Designing a minibinder against a DUF4942 domain-containing protein from Escherichia coli

The site on this Escherichia coli protein posed a mixed chemical problem. Its helices exposed hydrophobic side chains interspersed with charged and polar ones, so a binder had to cover the greasy surface without leaving polar groups buried and unpaired.

Target sequence: SPISFTVIRSTFEQLHQNKDEVFERGVINVFRGLSWNYKTNCPCKFGSKIIVNNLVRWDRWGFHLITGHQVDRLADLERMLHLFSGKPIPDNRENITLRLDDHIQSVQGKEDYEDEMFSIRYFKKGSAHITFRKPELVDRLNDIIAKHYPDMLAV

Starting binder, 68 residues: SIRAMLKEVLDEVGEHKPLIINQSPELQAQFDKTEAAFENPGTSDQELAELLLALMQDMQKFINENFQ

A model of the two together, with the target as the first chain:
Amino acid sequence: SPISFTVIRSTFEQLHQNKDEVFERGVINVFRGLSWNYKTNCPCKFGSKIIVNNLVRWDRWGFHLITGHQVDRLADLERMLHLFSGKPIPDNRENITLRLDDHIQSVQGKEDYEDEMFSIRYFKKGSAHITFRKPELVDRLNDIIAKHYPDMLAV
Amino acid sequence: SIRAMLKEVLDEVGEHKPLIINQSPELQAQFDKTEAAFENPGTSDQELAELLLALMQDMQKFINENFQ
């Protein structure tokens, strides 16, 4: 049947509203997974540096990036920071997960990684210290976290 | 007119170029195709509505897949 303008308008309004809700939910999920669950990090925002666990593994062959939730969340965080900067999101084949993995494999014995958004120091115990290189973008994430902080505490 | 009303929605969708459309080559191509259809007087209002609806639905899918 023909598509009415009412359907077009309501679809647009739903797209507009959902974009904000999905993005903000994503920000909260990334914060909970990377920062909130580590006791020395600030419980209500991203600090200028955060400590994340379970990012790398050390064994007799050196450092290895752990594929899983933490690296996926770091990739999401990178995407969010690029969106706030107004710059294109890195292609999935060039995102932080691949670049960090390449770095670790190429520079065994080094414990440091740096790119446009992050400075990362990783440790044999599996944790990493992530310093944000663009604090103005982190402020935007923290505005969203502050907006949703009461709901985050209730869950 | 319906065409003018649909064009207004397309313009509002275009406001999402930096954050959504420009992040996907497929969405960029789809937006450009839809825009070109609006510029073609031979394209019916129903076809414009169909193209615009499909674009918005694909944008929704992109959001759901990339921002969880």

At the start, the binder's first and fourth helices lay along the target's N-terminal stretch, and its second helix reached toward the target's Lys19 and Leu83. All structures and binding outcomes here were computed, and none was measured. Each trial made two edits to the best design so far, called the parent sequence.

The first trial introduced L19D and Q23S, both in the second helix, and predicted affinity improved greatly. Leu19 had rested against the target's Leu83, whereas Asp19 formed a salt bridge with its Lys19. Gln23 had only grazed the target, while the smaller Ser23 sat against Leu83 and hydrogen-bonded to the backbone of Lys87. The binder's Phe62 and Asn66 also reached the target's Ile89, and Phe67 reached Met80, suggesting a closer overall fit. Both edits were carried forward, though their shares of the gain could not be separated.

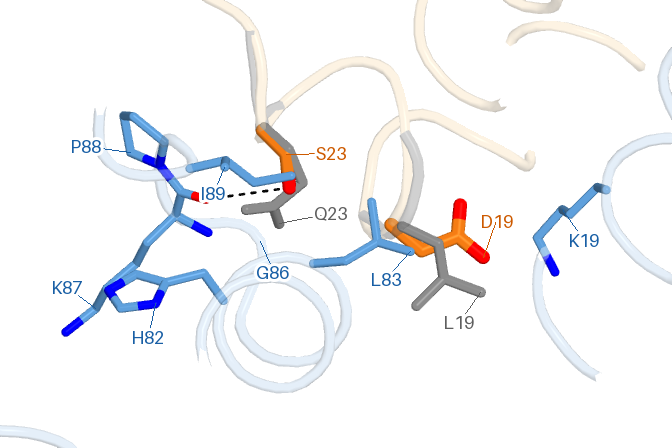
L19D and Q23S near the target's Lys19, Leu83 and Lys87, with the old binder laid onto the new pose, old side chains gray, new ones orange and target residues blue. Only one of the repeated predictions is pictured each time, with dashes for its possible hydrogen bonds; the text goes by what most predictions agree on, which may be fewer bonds.

With Q60Y and N64D in the fourth helix, predicted binding dropped. Gln60 had hydrogen-bonded to the backbone of the target's Thr11 and touched Gln14 and Leu15; Tyr60 lay against Leu15, Asn18 and Lys19 without that bond. Asp64 lost the bond Asn64 had made to the target's Asn18 and found no stable partner. Extra bulk apparently did not repay the lost polar pairings, and the parent sequence stayed.

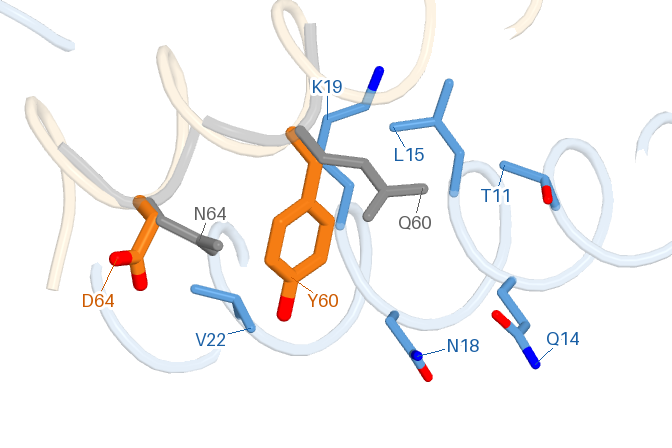
Q60Y and N64D beside the target's Thr11, Gln14, Leu15 and Asn18.

In the variant carrying I2E and M56L, modelled recognition of the target improved over the parent sequence. Glu2, in the first helix, merely brushed the target's Ile3. In the fourth helix, Met56 had spanned the target's Ile8, Thr11, Phe12 and Leu15, while Leu56 kept to Thr11 and Phe12, and the binder's Leu52 and Leu53 took up Ile8. The shorter, less flexible leucine may have let its neighbors seat better. Both edits were kept.

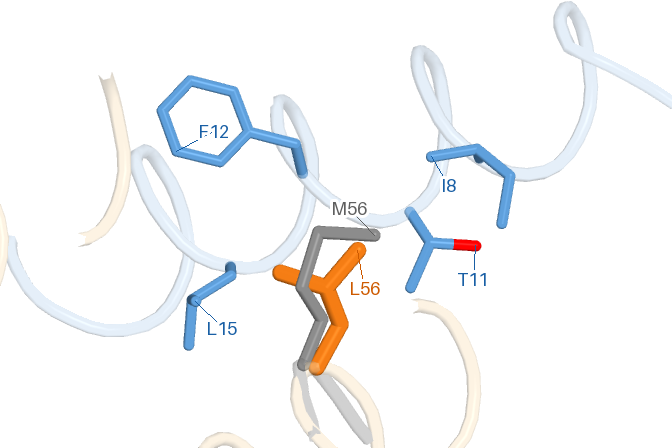
M56L among the target's Ile8, Thr11, Phe12 and Leu15.

For K17F and N64Y, the computed verdict on binding was favorable. Lys17, in the loop after the first helix, had hydrogen-bonded to the target's His16 and lain against Lys19. Phe17 gave up that bond but extended its reach to Phe12 and Leu15. Tyr64 preserved the bond to the target's Asn18 and added packing against Asn18 and Val22. Both rings plausibly covered more nonpolar surface, although the binder's Ser23 lost its hold on Leu83 and Lys87. This became the parent sequence.

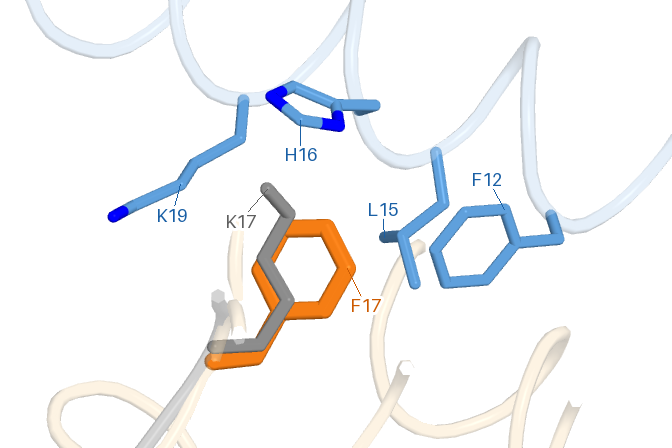
K17F beside the target's Phe12, Leu15, His16 and Lys19.

H16V in the first helix, paired with M59I in the fourth, was predicted to be far worse. Val16 met the target's Phe12 and His16 more fully than the histidine had, and Ile59 touched Leu15 just as methionine did. Elsewhere, the binder's Asp19 traded the target's Lys19 for Arg140, Ser23 lost its backbone bond to Ile89, and the binder's Glu12 came near the like-charged Glu13 of the target. Beta-branched residues suit helices poorly and may have shifted the fit. Neither edit was kept.

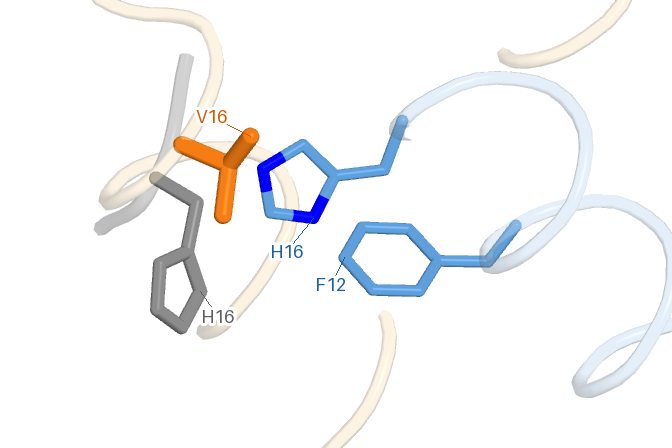
H16V next to the target's Phe12 and His16.

For L56D and Y64F, the model expected binding to fall sharply. Asp56 still faced the target's Thr11 and Phe12, but placed a carboxylate on a largely nonpolar surface, where shedding water was probably costly. Phe64, lacking the hydroxyl, lost the bond to the target's Asn18 and hardly reached Val22. The binder's Leu53 also left Ile8. The pair was discarded.

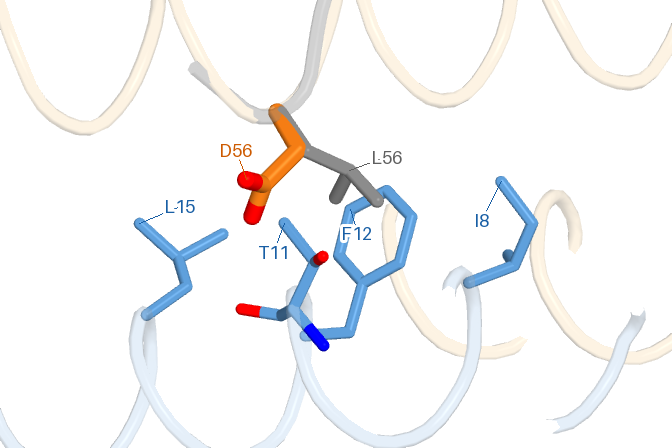
L56D facing the target's Ile8, Thr11, Phe12 and Leu15.

Q28K in the third helix and A54D in the fourth left predicted affinity about the same. Neither position had a lasting contact with the target before or after, which probably explained why new charges were tolerated. The parent sequence was retained.

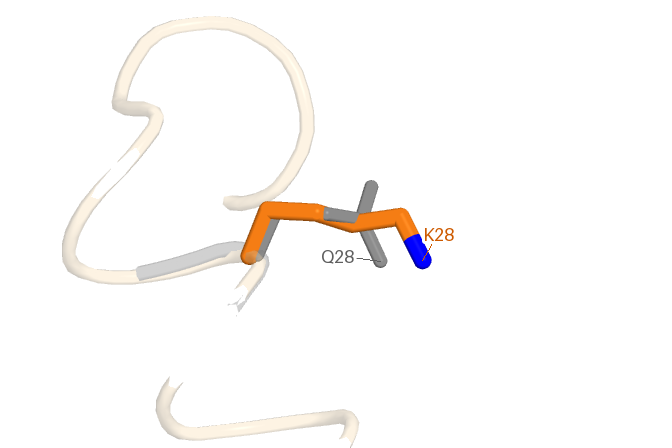
Q28K, with no target residue close enough to be drawn.

Given E2V and D19N, modelled binding stayed roughly level. Val2 lost the faint contact with the target's Ile3. Asn19 gave up the salt bridge to Lys19, but stayed against Leu83 and hydrogen-bonded to its backbone. A neutral polar group thus seemed able to stand in for the charge at this position. The edits were not adopted.

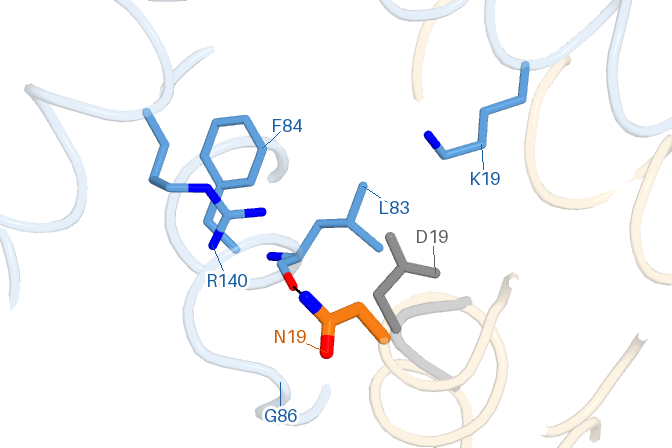
D19N near the target's Lys19, Leu83 and Arg140.

In the I20K and E50P variant, predicted recognition was poorer than in the parent sequence. Ile20, in the second helix, had leaned on the target's Lys19; Lys20 left it and only skimmed Leu83, perhaps through charge repulsion. The binder's Asp19 lost its salt bridge, and Phe17 lost the target's Phe12 and His16. Pro50 kept the contact with the target's Ile3, but proline lacks a backbone hydrogen-bond donor and may have strained the fourth helix. Both edits were dropped.

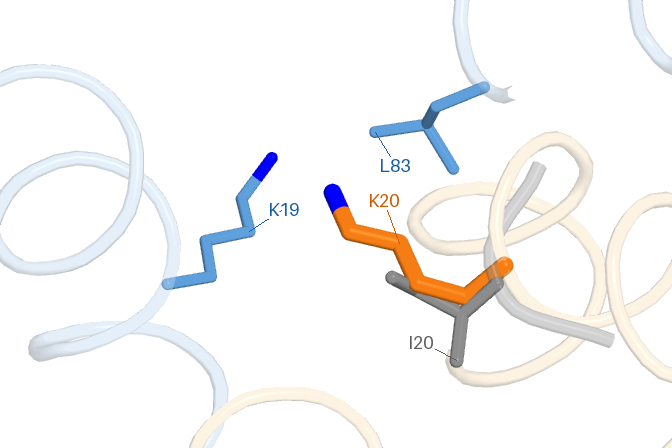
I20K near the target's Lys19 and Leu83.

On P25S and N66R, the computed verdict was strongly unfavorable. Ser25, in the third helix, lost the proline's slight contact with the target's Pro88. Near the end of the fourth helix, Arg66 still lay against the target's Arg79 but lacked the backbone hydrogen bond Asn66 had made to it. Adjacent positive charges or the loss of proline's rigidity could have contributed, though the small contact changes did not fully explain so large a fall. The parent sequence stood.

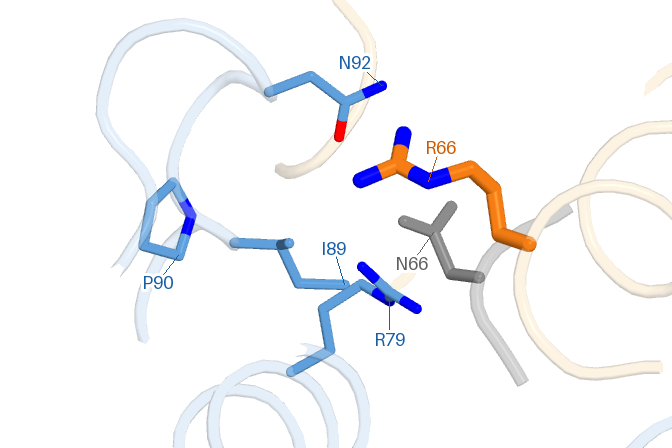
N66R beside the target's Arg79 and Ile89.

Y64F with F67I was predicted to be much worse. Phe64 made no lasting contact with the target. At the end of the fourth helix, Phe67 had nestled among the target's Phe23, Arg79, Met80, Leu83 and Ile89. Ile67 kept Phe23 and Leu83 and picked up Val22, but lost the rest, while the binder's Asn66 stopped packing against Arg79. The smaller side chain probably underfilled this hydrophobic cluster. Neither edit went forward.

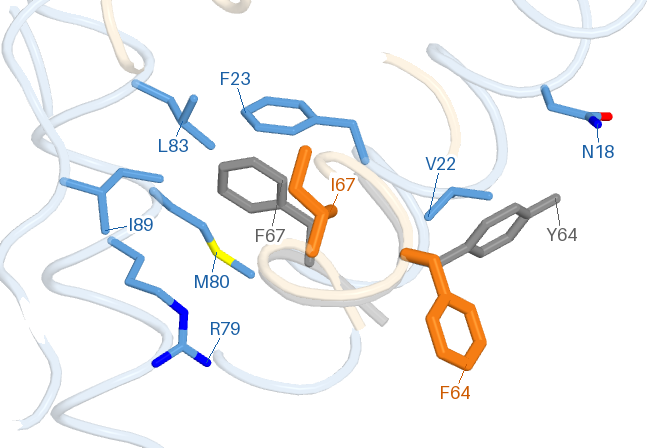
Y64F and F67I with the target's Asn18, Val22, Phe23, Arg79, Met80, Leu83 and Ile89.

For E12F and L56I, the model expected binding to fall steeply. In the first helix, the binder's new Phe12 still touched the target's Phe12 but could not replace the glutamate's salt bridge to Arg9. Ile56 added the target's Leu15 to Thr11 and Phe12, yet the binder's Leu6 and Val9 both left Ile8, and Val9 also left Phe12. The first helix appeared to have loosened, and the pair was set aside.

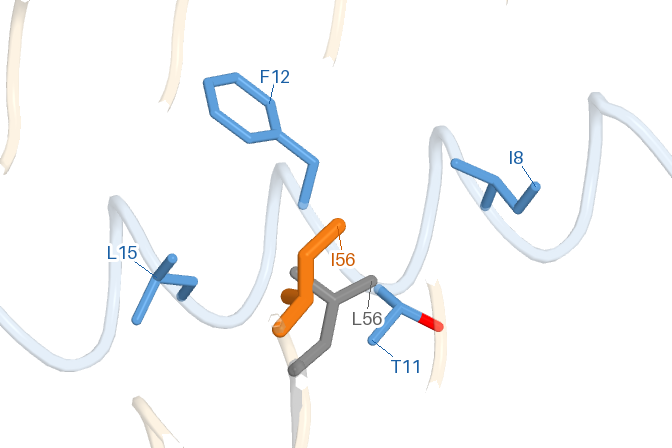
L56I among the target's Ile8, Thr11, Phe12 and Leu15.

After N22Q and Y64V, predicted affinity was essentially maintained. Gln22, in the second helix, skirted the target's Gly86, Lys87 and Pro88 as lightly as asparagine had. Val64 lost the hydrogen bond and the Val22 contact, only grazing the target's Asn18. The contacts did not explain this tolerance, which cautioned against blaming the Y64F outcomes on the missing hydroxyl alone. The parent sequence was unchanged.

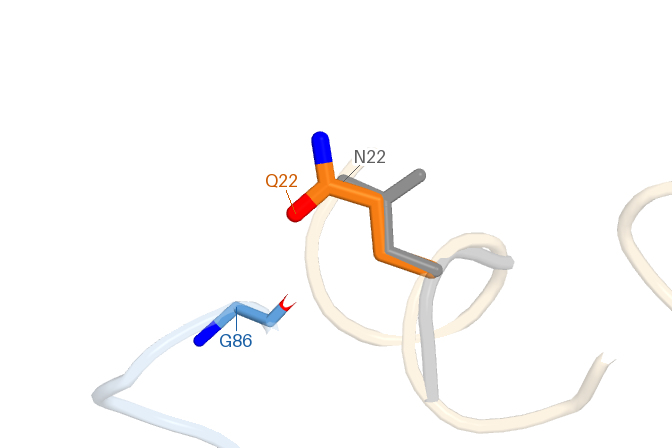
N22Q near the target's Gly86.

With S23Q and L56M, both returns to starting residues, modelled binding dropped heavily. Ser23 had lain against the target's Ile89, backbone bonded to backbone; Gln23 instead met Leu83 and bonded to the backbone of Lys87. Met56 again spread from the target's Ile8 to Leu15, while the binder's Tyr64 lost Asn18 and Val22. The longer side chains may have displaced the binder despite touching more residues themselves. The reversions were not kept.

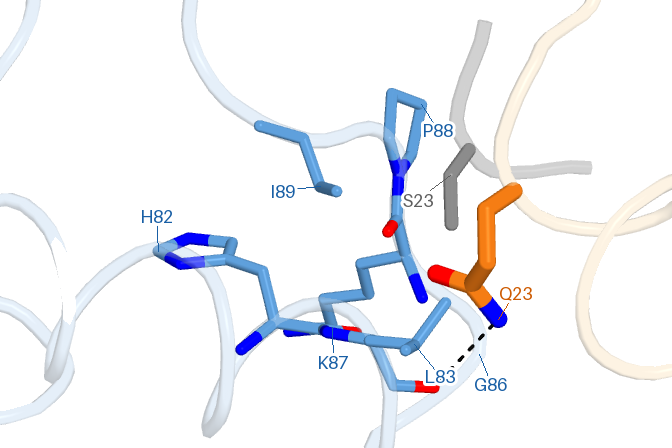
S23Q beside the target's Leu83, Lys87 and Ile89.

In the M5L and E50Q variant, predicted recognition about equalled that of the parent sequence. Leu5, in the first helix, still met the target's Phe5, and Gln50 still met Ile3, suggesting that neither contact needed the original sulfur or charge. The binder's Gln60 and Tyr64 lost some packing without evident cost. The parent sequence remained.

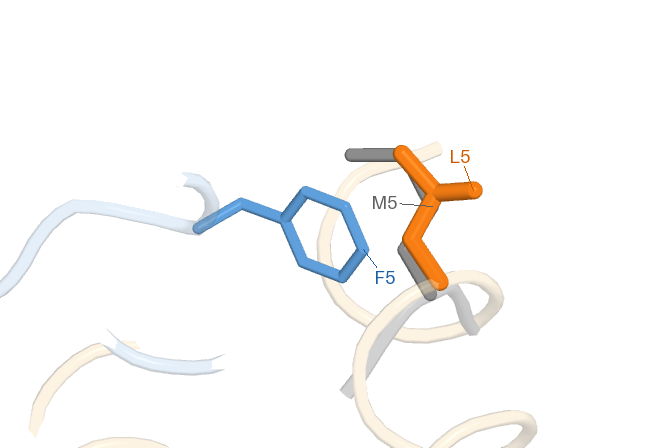
M5L against the target's Phe5.

For E12T and N66D, the computed binding verdict was markedly unfavorable. Thr12 kept contact with the target's Phe12 but lost the Arg9 salt bridge, and the binder's Val9 again left Phe12. Asp66 retained the backbone bond to the target's Arg79 but no longer packed against it, and formed no salt bridge despite its opposite charge. Either edit could have been responsible, and neither was adopted.

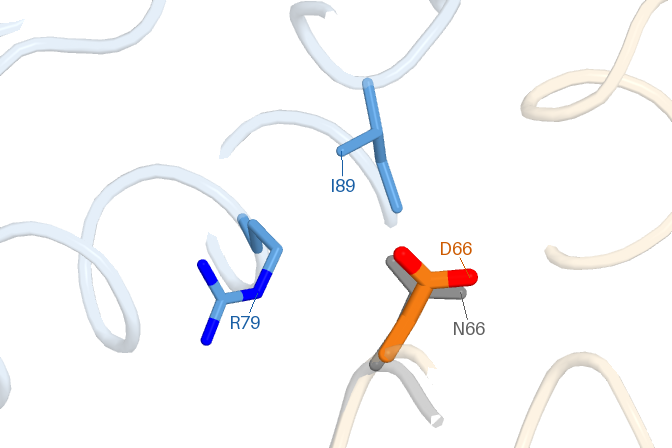
N66D near the target's Arg79 and Ile89.

The best design overall came from the fourth trial and carried I2E, K17F, L19D, Q23S, M56L and N64Y. It was predicted to bind far better than the start, with a confidently modelled interface.

Final sequence: SERAMLKEVLDEVGEHFPDIINSSPELQAQFDKTEAAFENPGTSDQELAELLLALLQDMQKFIYENFQ

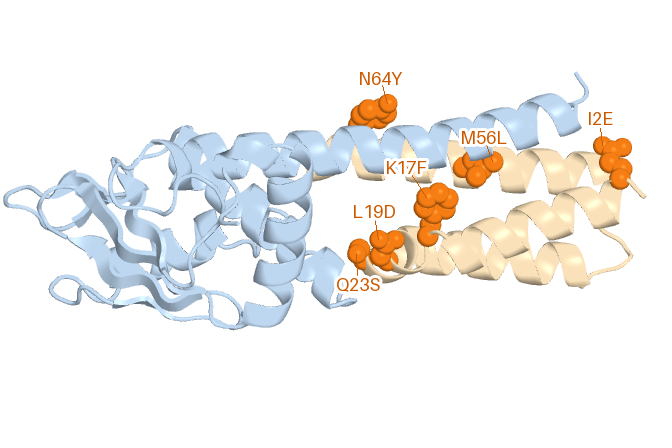
The whole final complex, with the target pale blue, the binder pale orange and side chains that differ from the start shown as orange spheres.

The predictions favored a hydrophobic core along the target's Ile3, Phe5, Ile8, Phe12 and Leu15, supplied by the binder's first and fourth helices, with leucine at position 56 and phenylalanine in the loop at 17. They also favored the binder's Phe67 in the cluster around the target's Phe23, Met80, Leu83 and Ile89. At the edges, the preferred binder residues were Glu12 opposite Arg9, aspartate or asparagine at 19, a small Ser23 near Ile89, Gln60 beside Leu15 and Asn66 against Arg79. Position 64 accepted tyrosine or valine, and positions 2, 5, 22, 28 and 54 appeared permissive.

Because edits came in pairs, the warnings applied to combinations. The predictions disfavored designs that removed Glu12, placed a charge at 20, 56 or 66, lengthened 23 and 56 together, shrank Phe67, put phenylalanine at 64, added beta-branched residues at 16 and 59, or put proline into the fourth helix.